# Side-chain swaps in a nanobody against an ArsR/SmtB regulator

The target was an ArsR/SmtB family transcription factor from Rhodospirillales.

Target sequence, possibly a single domain: MNLVAGEVSELMRALANPHRLMLLCQLVEGEKSVGELAEALDLRQPTVSQHLALMRRDDLVRSRREGQVIRYRLGRPEVGRMMGFLYQTFCGPGAAAGPQADEAASDSKSE

Starting nanobody, numbered sequentially: EVQLVESGGGLVQAGGSLRLSCVASGIIDSEGLMAWYRQPPGNERDWVATILLGLPLYADSVKGRFTVSRDNAKNTLYLQMNSLEPEDTATYYCWDNVLDIWGQGTLVTVSS

Backbone model:
């Protein structure tokens, strides 16, 4: 049925952005605020907010108000499952010898 | 109308252990993402652990001390907490991503 392929294609297109993928990866590790996400990814808060707004529209994330702060969590179940697979394939102990967190978070940035 | 009910909380001395349970009152997706969160007194709710298709993930503060697991036959999510510290004092909540529902919480108090 072509309708399913179209819907899957739109989901893949929404996920085809490095910042949105990194934000979703952070949310596999729990609910976070804009400030927490921005700090974790070394991004400006307006950039993070813009991506979160787009992702909320497509139900990739959901939010709740906690005092003066809005916290985000993973939305539709398909996103959680996809991020689980991506995390295990590219970031987990069994991942290929690609860029590792220690290299990406290296303190060799002495300049 | 599915509900999540946490239990197993209580008072424990530092260094002790507790096992929390989160029982679902109805059908939940056995392959969906579930998680534990905690809210320390007077503080915001923090993520503790996630389990998805058997993949456990932990917050840095609990890694090596806490173990999340799931028994689908009993419709139950577990959190085994070892080497408890006073900083682990919080109300613990479970969350199901598929249904987007939260439990009411179980209080854990760790005394020094």

Every structure and binding outcome here was predicted by computation, and none came from an assay.

## 1. Leu33Tyr and Asn97Met

In the starting nanobody, the initial reference, CDR1 Leu33 grazed target Leu74, and CDR3 Asn97 hydrogen-bonded to the backbone of target Leu74 and Gly75. The predicted outcome of Leu33Tyr with Asn97Met was a loss of target engagement. No reliable pose emerged. Methionine cannot reproduce an amide's hydrogen bonds, but the bulkier tyrosine may also have contributed.

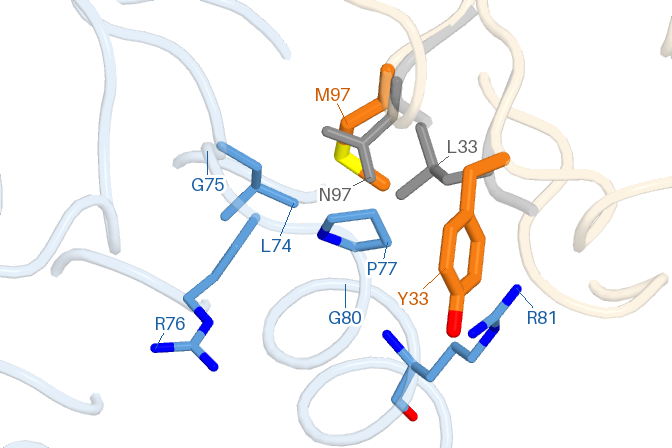
Leu33Tyr and Asn97Met are overlaid on the earlier pose near target Leu74 and Gly75, with old side chains gray, new ones orange and target residues blue. The close-ups each come from a single predicted structure, whose polar contacts are dashed; the text follows the consensus of the predictions, so the two can differ.

## 2. Leu33Ile and Thr50Gln

Leu33Ile altered the same light contact, while Thr50Gln replaced a CDR2 residue hydrogen-bonded to the backbone of target Val28. The pair was a predicted loss for binding, and its placement was uncertain. Glutamine may have been too long for threonine's bond, although neither swap was tested alone.

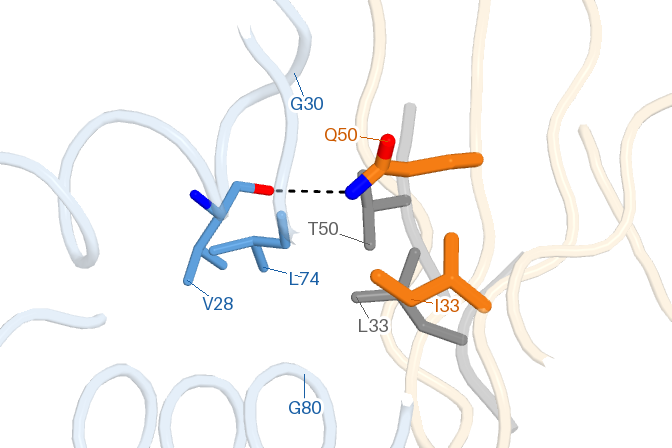
Leu33Ile and Thr50Gln are shown with target Val28, Gly30 and Leu74.

## 3. Asp29Leu and Asn97Asp

Asp29Leu removed a CDR1 charge paired with target Arg81, and Asn97Asp placed a charge where the amide had met the target backbone. This mutant looked like a step backward in the model and had no dependable pose. Either the missing salt bridge or aspartate's inability to donate a side-chain hydrogen bond could have been responsible.

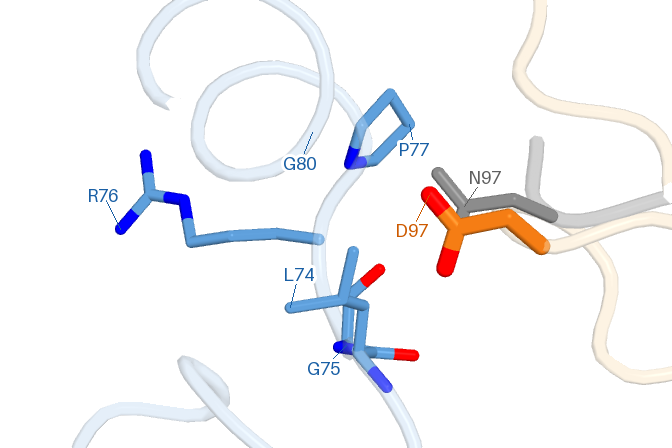
Asn97Asp is overlaid on the earlier pose beside target Leu74 and Gly75.

## 4. Leu52Met

CDR2 Leu52 lay against Gly80 and Gly84 on a target helix. For the Leu52Met mutant, predicted affinity rose relative to the reference. Met52 kept target Gly84 and exchanged Gly80 for Val28 and Tyr87. Glycines leave room on a helix surface, and the flexible, unbranched methionine probably stretched across it to larger hydrophobic partners. This mutant became the reference.

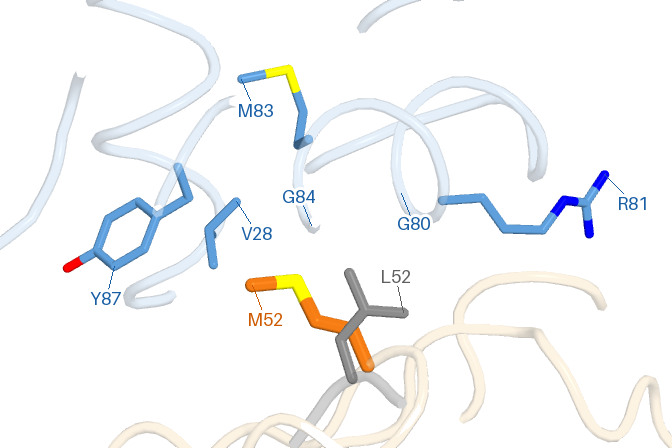
Leu52Met is shown among target Val28, Gly80, Gly84 and Tyr87.

## 5. Leu57Phe and Asp100Ser

CDR2 Leu57 rested on target Tyr87, and CDR3 Asp100 formed a salt bridge with target Arg73. Introducing Leu57Phe and Asp100Ser gave a steep decline in predicted binding. Without a trustworthy pose, the effects of added bulk and lost charge could not be separated.

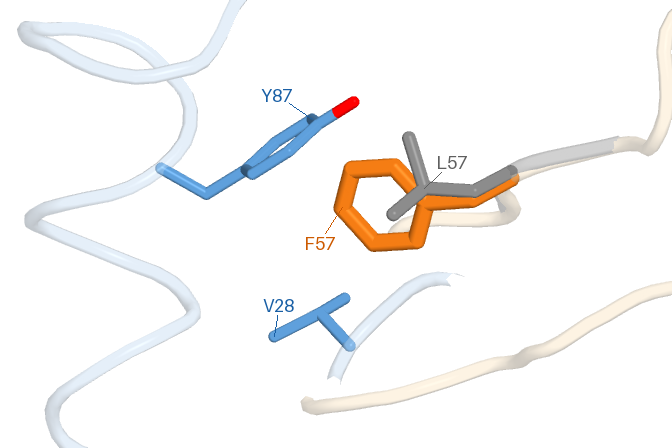
Leu57Phe is overlaid on the earlier pose near target Val28 and Tyr87.

## 6. Leu57Phe

Leu57Phe was next made alone, again replacing the leucine against target Tyr87. The computed outcome was a loss of engagement, with no convincing pose. The ring apparently did not suit this background. The drop was smaller than for the preceding pair, suggesting that Asp100Ser had carried its own cost.

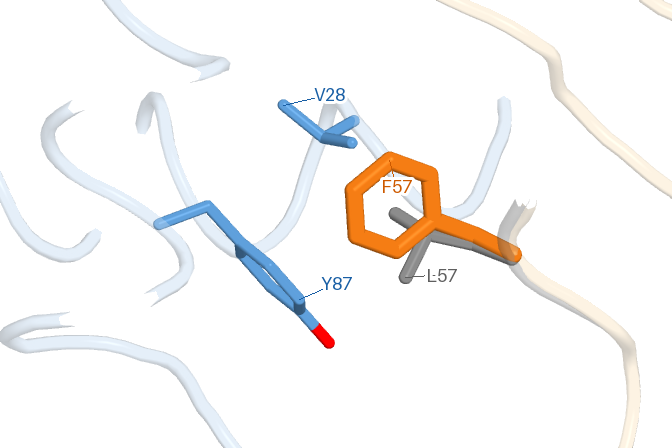
Leu57Phe is superimposed on the earlier pose beside target Val28 and Tyr87.

## 7. Met52Tyr

Nanobody Met52 spanned target Val28, Gly84 and Tyr87. Met52Tyr was a large loss for predicted binding, and the mutant could not be placed reliably. A rigid ring with a polar tip probably fitted poorly where a pliable chain had lain close to the helix.

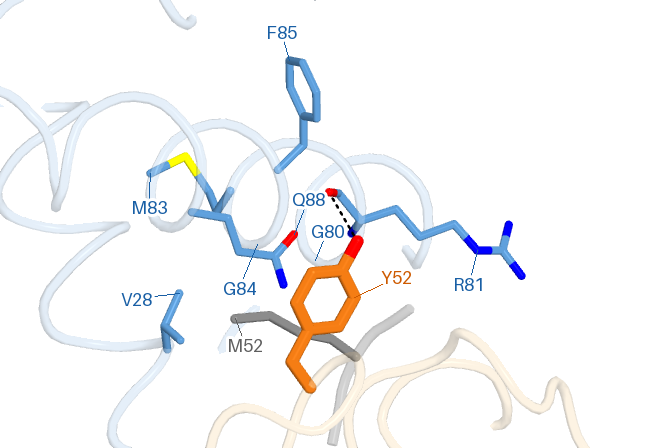
Met52Tyr is shown with target Val28, Gly80, Met83 and Gly84.

## 8. Leu55Phe

CDR2 Leu55 only brushed target Gln88 in the reference. The Leu55Phe mutant looked like an improvement in the prediction. Phe55 packed against target Tyr87, Gln88, Cys91 and Gly92, while nanobody Leu33 gained contact with target Gly80. The broad ring probably covered surface that leucine had left unused. The reference now carried Met52 and Phe55.

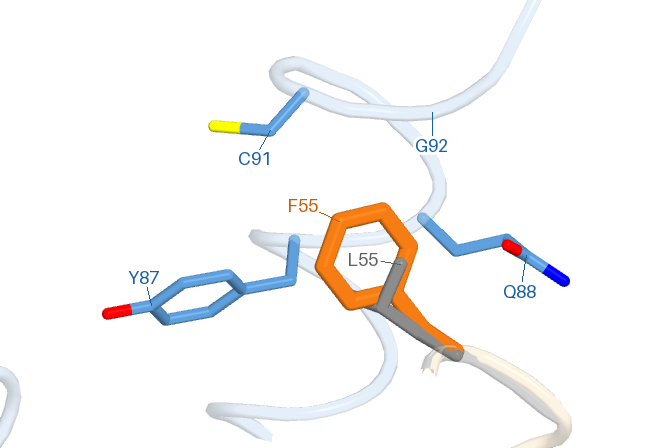
Leu55Phe is shown near target Tyr87, Gln88, Cys91 and Gly92, with the old binder laid onto the new pose.

## 9. Asp29Ser and Phe55Leu

Asp29Ser replaced the salt-bridge partner of target Arg81, and Phe55Leu removed the ring covering target Tyr87, Gln88, Cys91 and Gly92. For this mutant, expected affinity fell below the reference. Ser29 scarcely reached Arg81, Leu55 retained only Tyr87 and Gln88, and nanobody Leu33, Met52 and Leu57 also lost packing. Undoing the previous gain could have explained the fall, leaving the salt bridge's value unresolved.

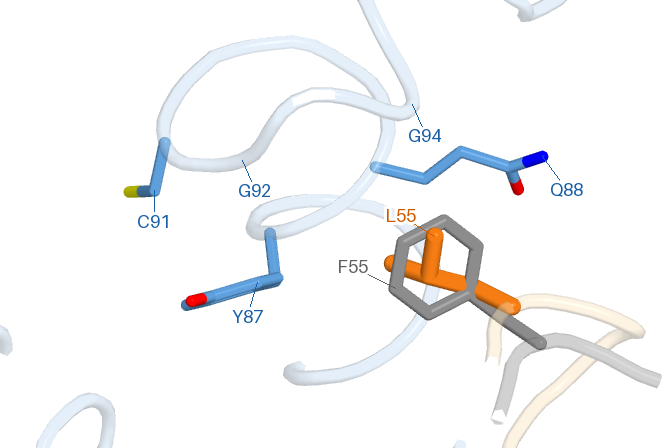
Phe55Leu is shown with target Tyr87, Gln88, Cys91 and Gly92.

## 10. Trp95Glu

CDR3 Trp95 lay against Arg73 on a target strand. Introducing Trp95Glu produced a sharp decline in modelled binding and left no credible pose. Although glutamate could in principle pair with arginine, this site seemed to need the broad indole, which can offer packing and cation–π attraction.

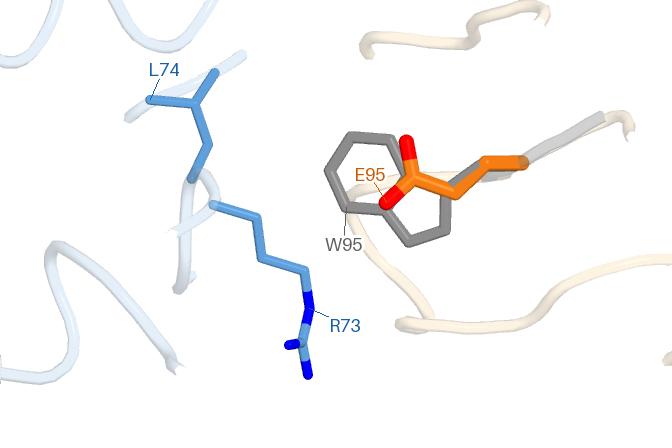
Trp95Glu is overlaid on the earlier pose near target Arg73 and Leu74.

## 11. Leu57Phe

With Phe55 in the reference, nanobody Leu57 touched both Val28 and Tyr87 of the target. The predicted outcome of Leu57Phe here was a heavy loss of engagement. The pose was again undetermined, so the contacts offered no explanation.

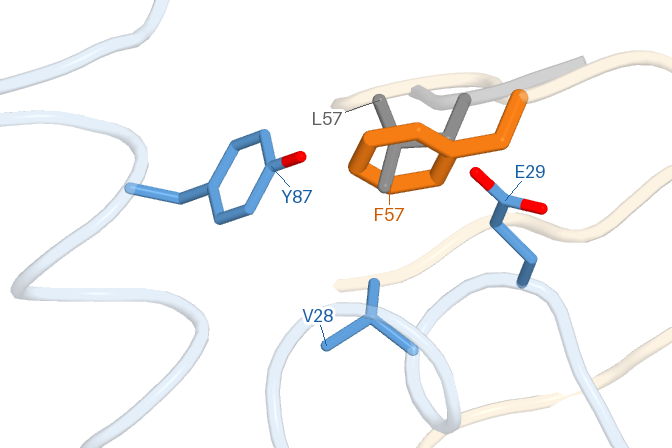
Leu57Phe is shown with target Val28, Glu29 and Tyr87.

## 12. Asp100Ser

Nanobody Asp100 formed salt bridges with Arg62 and Arg73 on the target's strands. Asp100Ser alone was a computed loss for binding. Ser100 still touched Arg73, but both bridges vanished and the pose shifted, making new contacts while giving up others. The negative charge had probably helped anchor CDR3.

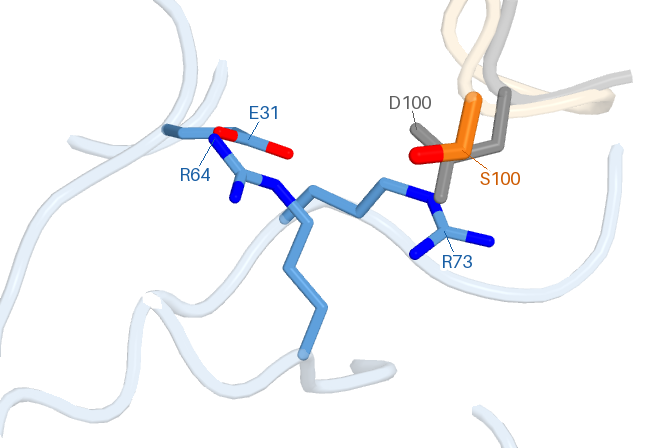
Asp100Ser is shown near target Glu31, Arg64 and Arg73, with the old binder laid onto the new pose.

## 13. Met52Ile

In this reference, nanobody Met52 contacted target Val28, Met83, Gly84 and Tyr87. The Met52Ile mutant looked like a setback for predicted binding. Ile52 reached only target Gly80 and Gly84, much as the original leucine had, and nanobody Phe55 lost target Cys91. Branched chains seemed too short here and tyrosine too bulky, which left methionine the best fit tried.

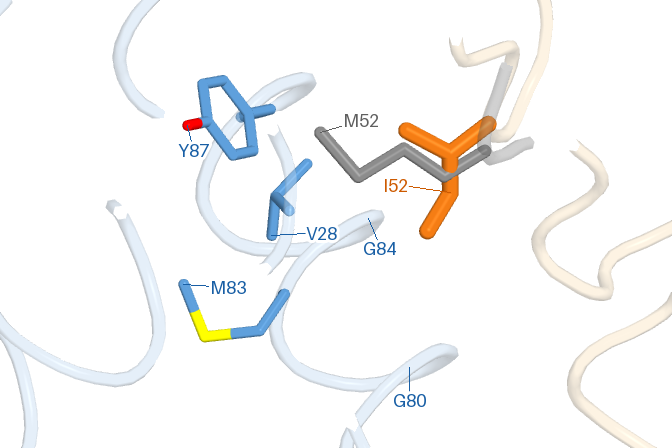
Met52Ile is shown among target Val28, Gly80, Met83, Gly84 and Tyr87.

## 14. Gly54Glu and Leu57Phe

Gly54Glu changed a CDR2 residue with no lasting target contact, while Leu57Phe replaced the leucine against target Val28 and Tyr87. For the double mutant, predicted affinity rose above the reference. Phe57 kept both partners and added target Glu29 and Ala101, although a few contacts elsewhere disappeared.

Glu54 made no persistent contact either, so the contacts did not explain why the ring was now accepted. Replacing a flexible glycine may have altered the loop's shape. Both swaps entered the reference.

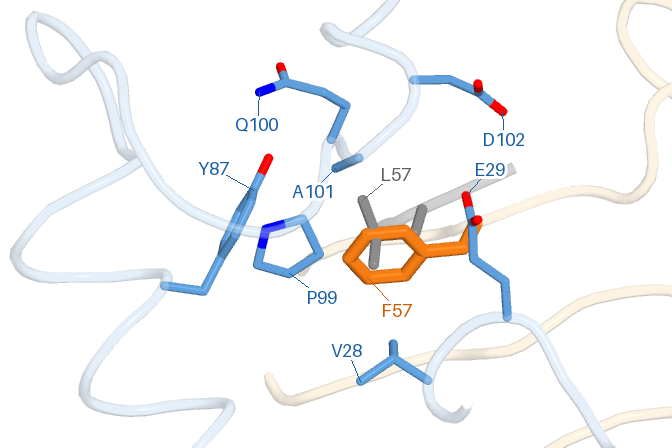
Leu57Phe is shown with target Val28, Glu29, Tyr87 and Ala101.

## 15. Thr50Phe and Pro56Leu

Nanobody Thr50 packed against target Val28 and hydrogen-bonded to its backbone, while Pro56 skimmed target Ala101 and Asp102. Introducing Thr50Phe and Pro56Leu brought a large decline in expected binding, with no secure pose. Crowding and a lost hydrogen bond at position 50 were plausible causes, as was loosening CDR2 by removing its proline.

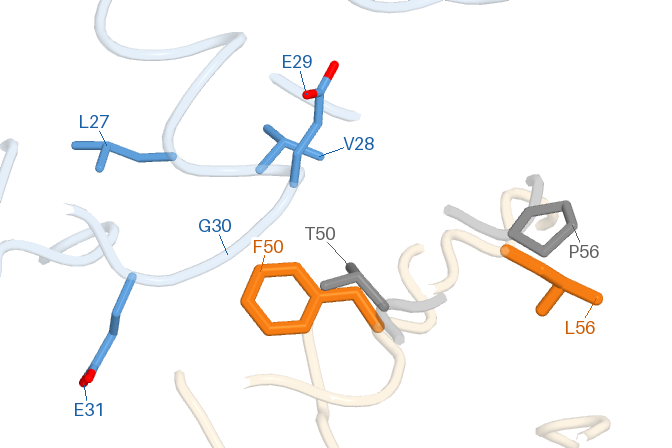
Thr50Phe and Pro56Leu are shown with target Val28, Glu29 and Gly30.

## 16. Phe57His and Asn97Tyr

Phe57His changed the ring against target Val28, Glu29, Tyr87 and Ala101, and Asn97Tyr replaced the amide bonded to the backbone of target Leu74 and Gly75. The modelled outcome was a severe loss of engagement, without a reliable pose. Histidine may have been too polar, or tyrosine too large. Every mutant lacking Asn97 had fared worse, but each had carried a second swap.

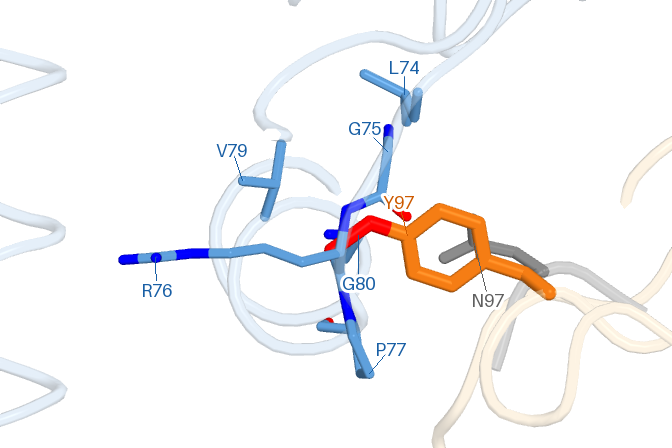
Asn97Tyr is shown beside target Leu74, Gly75 and Pro77.

## 17. Phe57Leu

Phe57Leu removed the ring touching target Val28, Glu29, Tyr87 and Ala101 while leaving nanobody Glu54 in place. It was a large predicted loss for binding. Leu57 held only Val28 and Tyr87, and nanobody Phe55 traded target Gln88 for Cys91 and Gly92. Phenylalanine's extra reach therefore seemed valuable alongside Glu54, although the same ring had been unfavorable alongside Gly54.

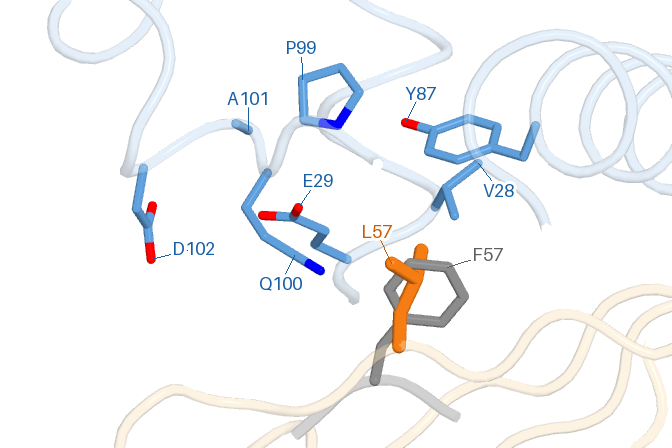
Phe57Leu is shown with target Val28, Glu29, Tyr87 and Ala101.

## The resulting design

The best design was mutant 14, carrying Leu52Met, Gly54Glu, Leu55Phe and Leu57Phe. It was predicted to bind far better than the starting nanobody, with moderate confidence in the modelled interface.

Final sequence: EVQLVESGGGLVQAGGSLRLSCVASGIIDSEGLMAWYRQPPGNERDWVATIMLEFPFYADSVKGRFTVSRDNAKNTLYLQMNSLEPEDTATYYCWDNVLDIWGQGTLVTVSS

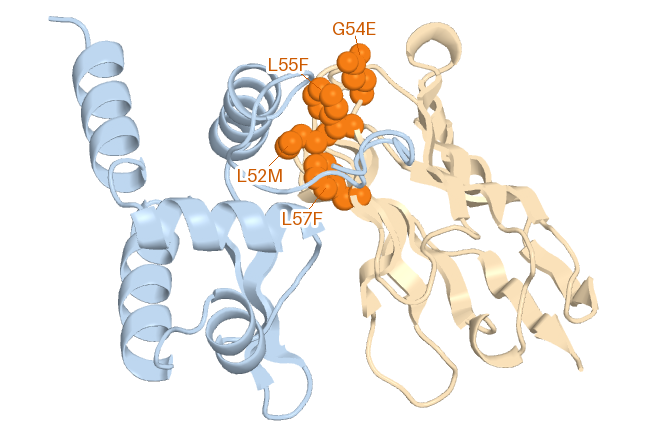
The final complex is shown with the target pale blue, the nanobody pale orange and the changed side chains as orange spheres.

## What the predictions favored

The predictions favored hydrophobic CDR2 coverage of the helical surface around target Val28, Met83, Gly84, Tyr87 and Gln88. Nanobody position 52 did best with flexible methionine rather than a branched chain or tyrosine, and position 55 with phenylalanine. Phenylalanine at 57 was favored only together with Glu54.

At the target's strands, the models preferred aromatic Trp95 against Arg73 and acidic Asp100 between Arg62 and Arg73. Glutamate at 95 and serine at 100 were swaps to avoid.

Evidence for the other polar contacts was weaker, because these nanobody residues changed only in double mutants. The cautious choice was to keep acidic Asp29 facing target Arg81, and small hydrogen-bonding side chains against the target backbone: Thr50 at Val28, and Asn97 at Leu74 and Gly75. Nanobody framework residues Tyr37, Arg45 and Trp47 also engaged target Glu29 through Glu31, but were never varied.